Substitutions in a nanobody against a Catenovulum LprI-like protein

The target is a lysozyme inhibitor LprI-like N-terminal domain-containing protein from Catenovulum: MKSISSFNYATVLLMFCYLVPSSALAESAKNKAKRLIAECENSTANHTAYAICLDETEKQINRELNAWILDAEDKLRAQVNKSGNESMLSEFKRANAHYDKFIESQCRSVFFQNLSSSEAASKFRACKITKTLQRIEQLKEESE

The starting binder is a 112-residue nanobody, numbered sequentially rather than by an antibody scheme: EVQLVESGGGLVQAGGSLRLSCVASGITLDDGPLAWYRQPPGNERDWVATIFGDTTVYADSVKGRFTVSRDNAKNTLYLQMNSLEPEDTATYYCWDEGYGIWGQGTLVTVSS

Backbone model:
Amino acid sequence: MKSISSFNYATVLLMFCYLVPSSALAESAKNKAKRLIAECENSTANHTAYAICLDETEKQINRELNAWILDAEDKLRAQVNKSGNESMLSEFKRANAHYDKFIESQCRSVFFQNLSSSEAASKFRACKITKTLQRIEQLKEESE
Amino acid sequence: EVQLVESGGGLVQAGGSLRLSCVASGITLDDGPLAWYRQPPGNERDWVATIFGDTTVYADSVKGRFTVSRDNAKNTLYLQMNSLEPEDTATYYCWDEGYGIWGQGTLVTVSS
């Protein structure tokens, strides 16, 4: 009776800790993008103010992206120093340059698909925010 | 203060050419989306052309005659208008679509 009670509480606490994956507690890039875009939409009264809010949001996200890129480059540099394989770093830099161009082009495609709408520029900015956050999520996953 | 100021309008004979300029102040006209519109006398404002980065799109009525370009060093959007027709007579406006800002307009009159 007493050992069952103590064992049950200890087992339940340990099982609960093991059953809550840390990734389930983190906000996904998609949900973060929706939240940040909605914050701009709800806090601004007109089209120009909304555009400025999205533009500032994108600037903040780009600073975060650059920080994650630099962190990954530092880790790769350490591996280059051990292995002598410079291609680890040089191909990572090439991939990030291509990814930047890909995001820009993909989001310009969204703009032109909506050219007849008053929302084309907002959809472009929303696309950039979403795709950039998704890239940050990939870099975080790769660094694990 | 953010402003877009058009210039280069005037009177021109059919078949002639004009170059319109739109100079921005208070903002930078980087690679963001910009457009030209025109309003013929007594009519609605019609879309003419859009530029976003290096991509340009034109209304069918001006395709092949008009060219939109930008000079980021001068913070200026251009519209080169060739083979002008009397139907091109309008007030021409530049439009920063990225921020929703209109210029004041410049009048182009094409005489037959």
């Amino acid at each position: 009776m007493k050992s069952i009670s103590s064992f049950n509480y200890a087992t339940v606490l340990l099982m609960f800790c093991y059953l809550v994956p840390s990734s389930a507690l983190a906000e996904s890039a998609k949900n973060k993008a929706k939240r940040l875009i909605a914050e701009c939409e709800n806090s601004t009264a007109n089209h120009t103010a909304y555009a400025i809010c999205l533009d500032e949001t994108e600037k903040q996200i780009n600073r975060e992206l650059n920080a994650w890129i630099l962190d990954a480059e530092d880790k790769l540099r350490a591996q280059v120093n051990k292995s002598g394989n410079e291609s680890m770093l040089s191909e990572f830099k090439r991939a990030n340059a291509h990814y930047d161009k890909f995001i820009e082009s993909q989001c310009r495609s969204v703009f032109f698909q909506n050219l007849s709408s008053s929302e084309a520029a907002s959809k472009f900015r929303a696309c950039k925010i979403t795709k950039t956050l998704q890239r940050i999520e990939q870099l975080k996953e790769e660094s694990e | 203060e953010v402003q877009l100021v058009e210039s280069g309008g005037g009177l021109v004979q059919a078949g002639g050419s004009l170059r319109l300029s739109c100079v921005a102040s208070g903002i930078t006209l980087d690679d963001g989306p910009l457009a030209w519109y025109r309003q013929p006398p007594g009519n609605e404002r019609d879309w003419v052309a859009t530029i976003f980065g290096d991509t340009t799109v034109y209304a069918d009525s001006v395709k092949g005659r008009f060219t939109v370009s930008r000079d980021n060093a001068k913070n200026t959007l251009y519209l080169q208008m060739n083979s002008l027709e009397p139907e091109d007579t309008a007030t021409y406006y530049c439009w920063d679509e990225g921020y929703g800002i209109w210029g004041q307009g410049t009048l182009v009159t094409v005489s037959s």

The site is mostly helical. The binder's CDR1 and CDR2, with Glu97 of CDR3, meet a patch formed by the target's Arg108, Phe111, Phe112, Leu115 and Phe124. Further along, CDR3 hydrogen-bonds to the target's Thr48, Asp55 and Arg125.

All structures and binding effects here are computed, not measured. Each mutant is made from and compared with the reference, the best design so far.

1. Does F52W with V57Y give better predicted affinity than the reference has? No, poorer. In the reference, CDR2's Phe52 nestles among the target's Arg108, Phe111, Phe112 and Phe124, while Val57 touches Phe112 and Leu115. The mutant cannot be placed reliably. Two larger side chains may crowd this patch, though neither can be blamed alone.

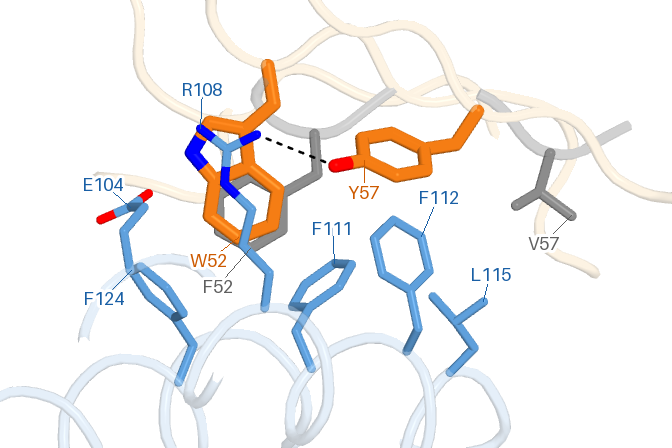
F52W and V57Y near the target's Arg108, Phe111, Phe112 and Leu115, with old side chains gray, new ones orange and target residues blue. Here and below, any dashes link polar atoms that lie close in one sampled model; the description keeps to bonds found in a majority of the models.

2. Suppose G98R is swapped in. Would that be a predicted upgrade for binding? No, a downgrade. Gly98 in CDR3 hydrogen-bonds through its backbone to the target's Arg125, and the mutant has no dependable bound model. Glycine's small size or flexibility may be what allows that close approach.

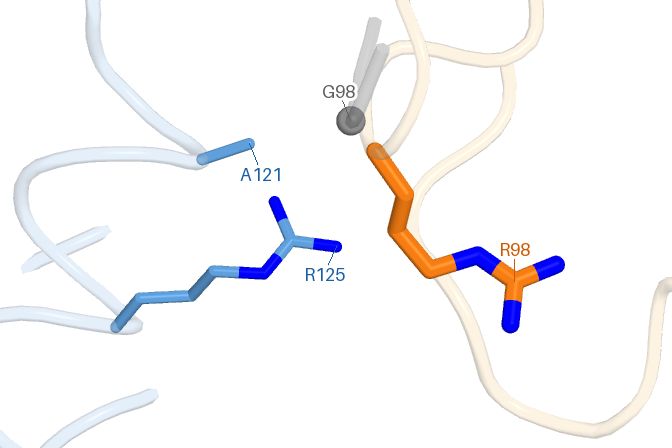
G98R beside the target's Ala121 and Arg125.

3. Is the target expected to be bound less tightly after Y99F and G100Y? No, far more tightly. Phe99 loses tyrosine's hydrogen bond to the target's Asp55, but keeps the backbone bond to Thr48 and lies against Ala51, Ile52, Asp55 and Arg125. Where Gly100 only grazed His47 and Thr48, Tyr100 rests on His47 and Ala51 and hydrogen-bonds to the Ser118 backbone. The broader contact probably outweighs the lost bond, though the credit cannot be divided. This mutant becomes the reference.

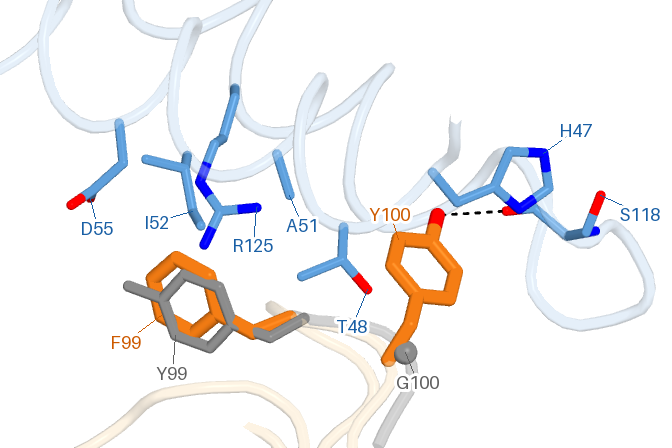
Y99F and G100Y among the target's His47, Thr48, Ala51, Ile52, Asp55, Ser118 and Arg125.

4. How is predicted binding affected by F52Y with F99I? Very negatively. No credible complex emerges. Tyrosine brings a hydroxyl to Phe52's largely nonpolar surroundings, and isoleucine removes the flat ring lying on the target's Ala51 and Ile52. Either could be responsible.

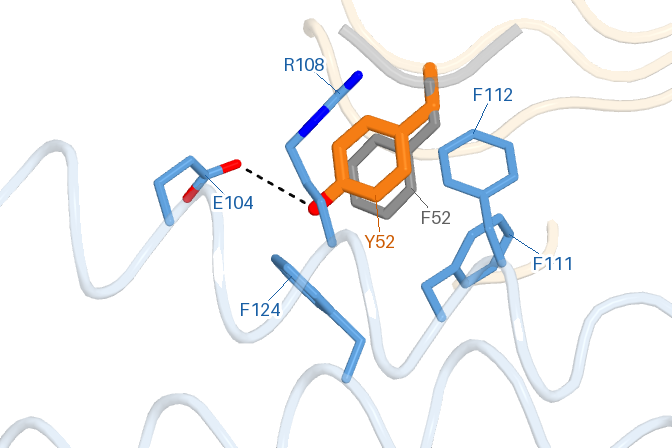
F52Y near the target's Arg108, Phe111, Phe112 and Phe124.

5. Is E97L likely to improve, impair or maintain binding? It is predicted to impair it greatly. Like the glutamate, Leu97 touches the target's Phe111, but the binder's Thr50 loses its contact with that ring. This small shift hardly explains so large a drop. A nonpolar side chain is not automatically a better neighbor for an aromatic residue.

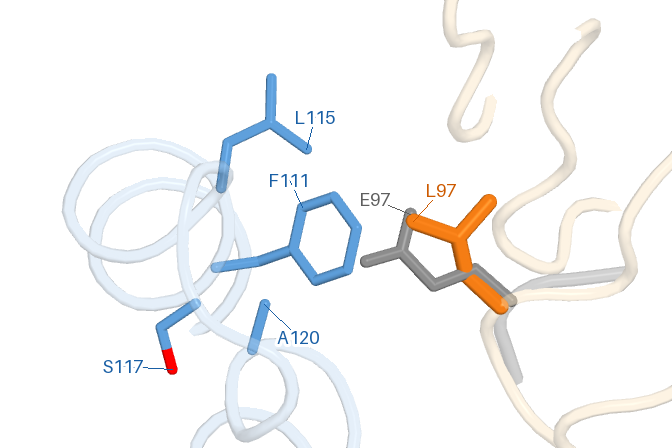
E97L near the target's Phe111, Leu115, Ser117 and Ala120.

6. Does G98E with F99Q raise predicted affinity above the reference's? No, it falls far below, and the binding position is uncertain. Glutamate might seem a natural partner for the target's Arg125, but it adds bulk where the binder's backbone makes the bond. Glutamine, meanwhile, replaces the ring against Ala51 and Ile52 with a polar amide. Both may contribute.

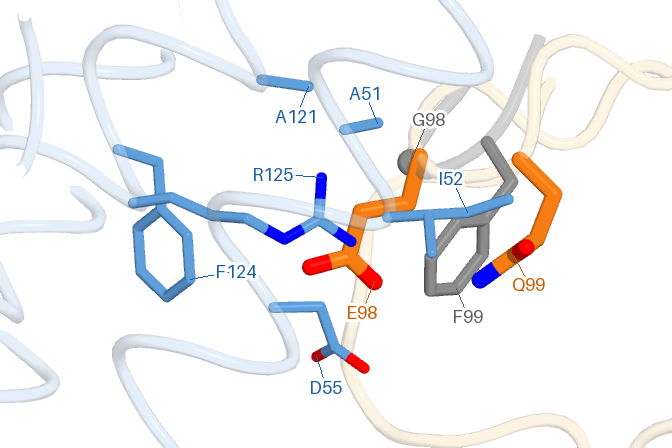
G98E and F99Q, laid onto the earlier design's pose, near the target's Ala51, Ile52, Asp55 and Arg125.

7. Would swapping in F99P be an upgrade for predicted binding? No, a steep downgrade, with no trustworthy bound model. Proline cannot cover the surface that Phe99 covers. It also restricts the backbone and lacks an amide hydrogen, which may disturb the bond to the target's Thr48.

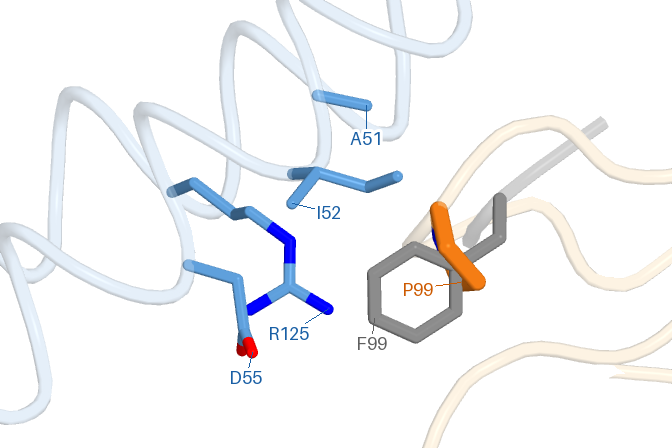
F99P near the target's Ala51, Ile52, Asp55 and Arg125.

8. Will the modelled grip on the target loosen after G98P? Yes, greatly, and the mutant finds no convincing position. Proline, like arginine, fares poorly here on its own. The two have little in common, which suggests that the backbone bond to the target's Arg125 relies on glycine's compactness or freedom.

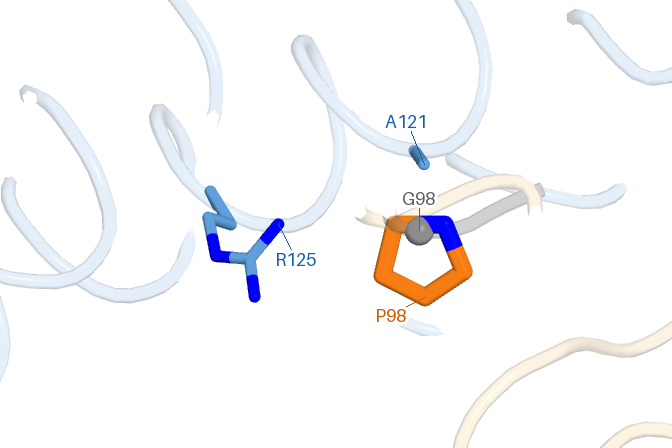
G98P next to the target's Ala121 and Arg125.

9. How do P33F and E97F together affect computed binding? Very negatively. Pro33 in CDR1 and Glu97 in CDR3 both lean on the target's Phe111, and with phenylalanines in their place the complex cannot be modelled reliably. Two new rings may overfill that space, or losing proline may reshape CDR1.

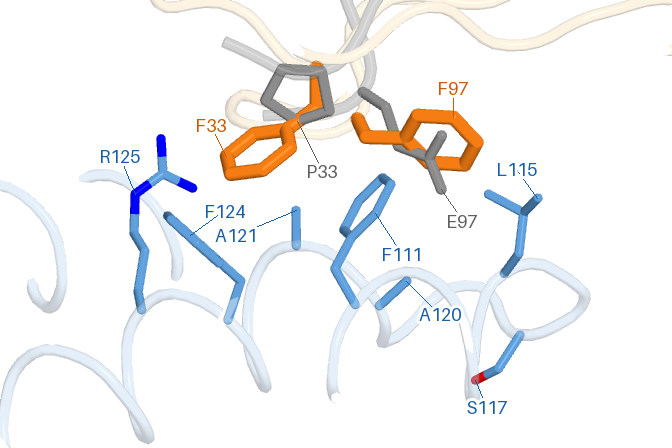
P33F and E97F near the target's Phe111, Leu115, Phe124 and Arg125.

10. Should D31E improve, impair or maintain predicted binding? It roughly maintains it. Asp31 in CDR1 only brushes the target's Arg108, and the longer glutamate does the same. The charge is unchanged and the extra reach adds no firm contact, so the reference keeps Asp31.

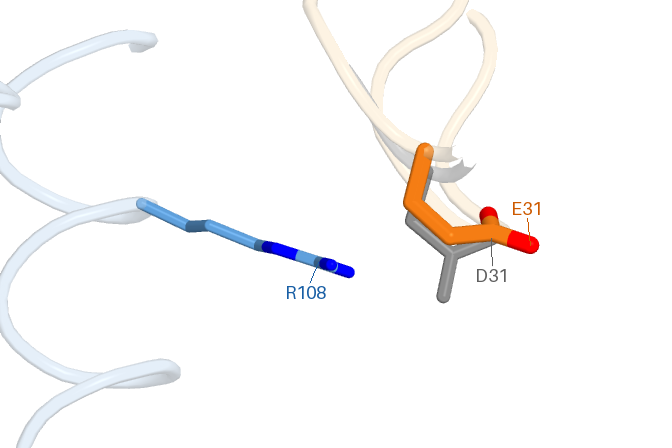
D31E near the target's Arg108.

11. Does F52A with G53D give better computed affinity than the reference? No, far poorer, with no well-defined complex. Alanine strips away the ring that meets the target's Phe111, Phe112 and Phe124. Aspartate puts a negative charge where Gly53 skimmed Arg108. The missing ring is a plausible cause, but the substitutions are not tested apart.

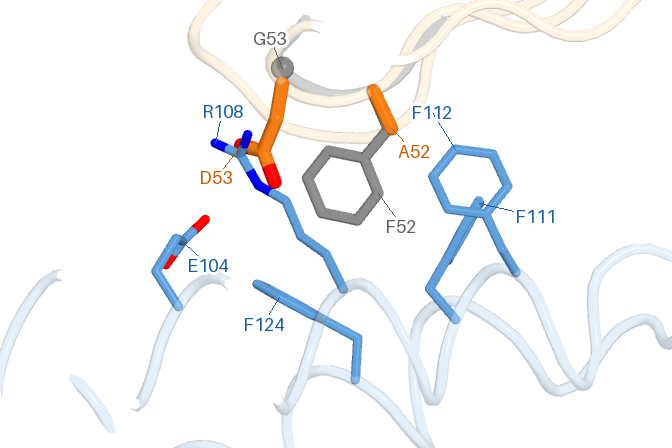
F52A and G53D, laid onto the earlier design's pose, near the target's Glu104, Arg108, Phe111, Phe112 and Phe124.

12. Suppose E97Q goes in. Is that a predicted upgrade? Yes, an upgrade. Gln97 still touches the target's Phe111, and the binder's framework residue Trp47 gains contact with Leu115. Glutamine keeps glutamate's shape and polarity without the charge, which may be easier to accommodate beside an aromatic ring. Leucine is also uncharged yet fares badly, so shape or polarity probably matters too. This mutant becomes the reference.

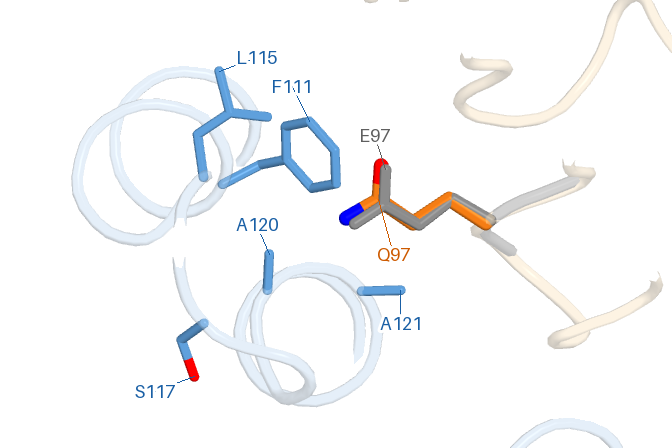
E97Q near the target's Phe111, Leu115, Ser117, Ala120 and Ala121.

13. Is the target predicted to be held less tightly after G53V? No, about equally tightly. Valine turns glycine's glancing touch on the target's Arg108 into real contact, to no apparent benefit. This CDR2 position seems to have room to spare, and the reference keeps Gly53.

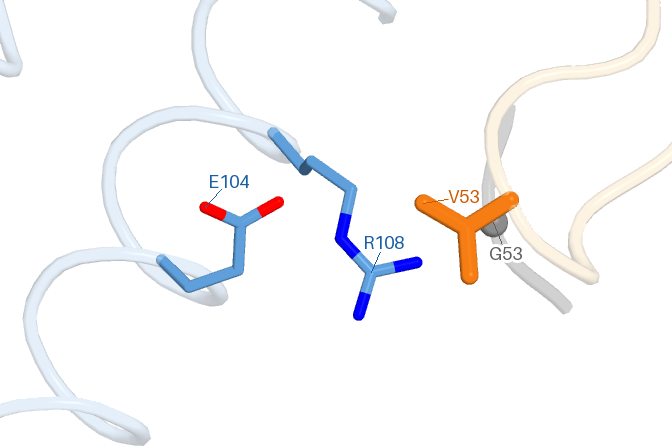
G53V beside the target's Glu104 and Arg108.

14. How does predicted binding respond to F52I with F99S? Very negatively, and no reliable placement is found. Isoleucine is nonpolar but lacks a flat face to offer the target's phenylalanines, while serine is too small to span Ala51, Ile52, Asp55 and Arg125. Losing either ring could account for the drop.

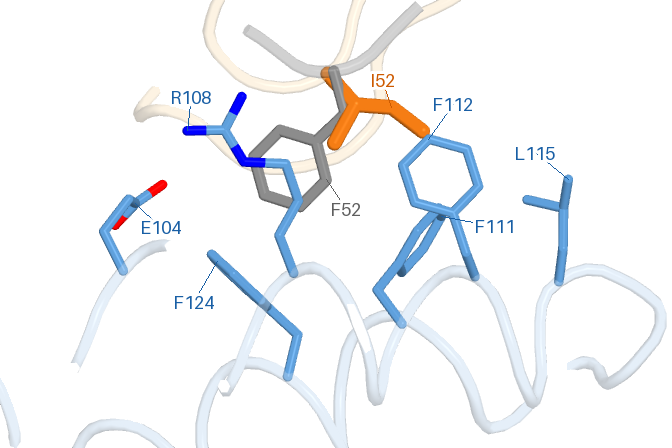
F52I near the target's Arg108, Phe111, Phe112, Leu115 and Phe124.

15. Does T50I improve, impair or maintain modelled binding? It impairs it. Thr50 in CDR2 touches the target's Phe111 and Leu115, whereas Ile50 keeps only Leu115. The binder's Trp47 and Val57 also lose Leu115, suggesting that the larger side chain pushes that residue away from its other partners.

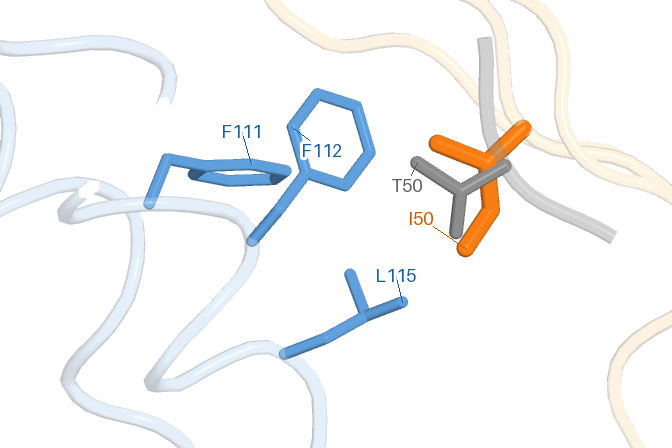
T50I near the target's Phe111, Phe112 and Leu115.

16. Does F52M with Y100L give better predicted affinity than the reference has? No, far poorer. Met52 reaches the same target residues as Phe52. Leu100 keeps His47 but loses Ala51 and the hydrogen bond to the Ser118 backbone, and the binder's Trp47 parts from Leu115. The contacts point toward the loss of tyrosine, although methionine may also fit less well.

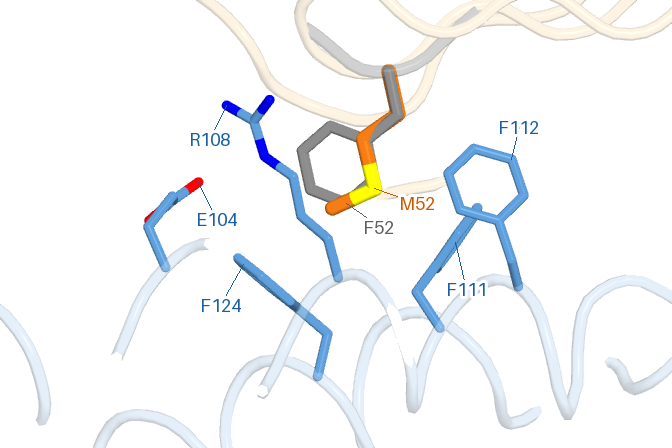
F52M near the target's Arg108, Phe111, Phe112 and Phe124.

17. Suppose G53W and F99W are swapped in. Would predicted binding get an upgrade? No, it is more of a wash. Trp53 leans on the target's Arg108, as valine did. Trp99 preserves the backbone bond to Thr48 and the contacts with Ala51, Ile52, Asp55 and Arg125. Both positions appear to accept a large ring, unless opposing effects cancel. The reference stays as it is.

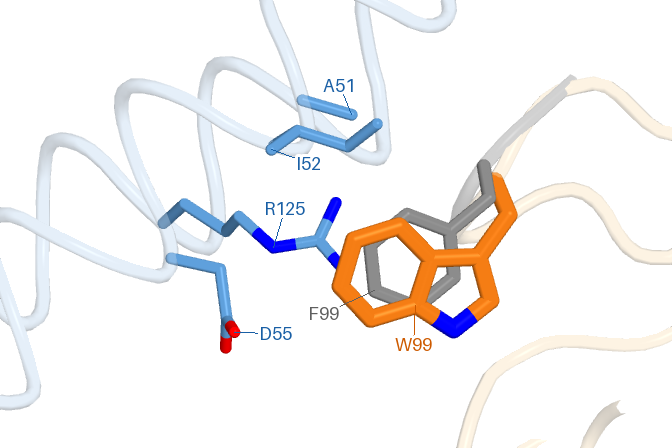
F99W against the target's Ala51, Ile52, Asp55 and Arg125.

The best design overall is mutant 12, carrying E97Q, Y99F and G100Y. It is predicted to bind far better than the starting nanobody, though its modelled interface is only moderately certain.

Its sequence is: EVQLVESGGGLVQAGGSLRLSCVASGITLDDGPLAWYRQPPGNERDWVATIFGDTTVYADSVKGRFTVSRDNAKNTLYLQMNSLEPEDTATYYCWDQGFYIWGQGTLVTVSS

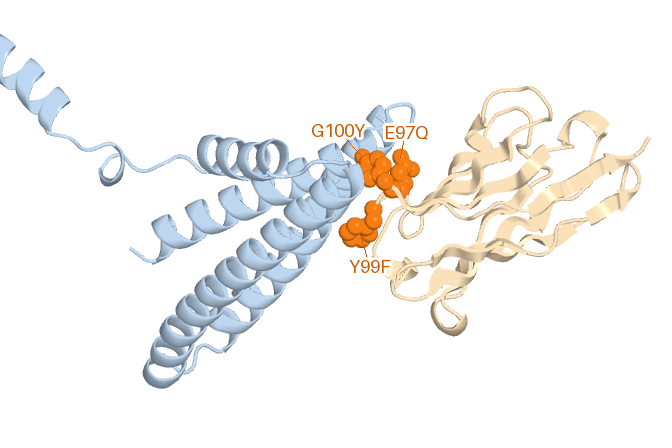
The final complex, with the target pale blue, the binder pale orange and side chains that differ from the start as orange spheres.

Against this target, the predictions favor an aromatic CDR3. Binder position 99 suits phenylalanine, and apparently tryptophan, over the target's Ala51 and Ile52. Position 100 suits tyrosine, which lies on His47 and Ala51 and reaches the Ser118 backbone. Position 98 does best as glycine, bonding to Arg125, and position 97 as neutral, polar glutamine beside Phe111.

On the target's hydrophobic patch, the predictions favor keeping the binder's Phe52 and the modestly sized Pro33, Thr50 and Val57. Of these, only Thr50 is tested alone, but every mutant that replaces Phe52 fares worse. Positions 31 and 53, near the target's Arg108, show some tolerance and no gain. The changes to avoid are a side chain at 98, a nonaromatic residue at 99 or 100, a hydrophobic one at 97, and extra bulk around the target's Phe111 and Leu115.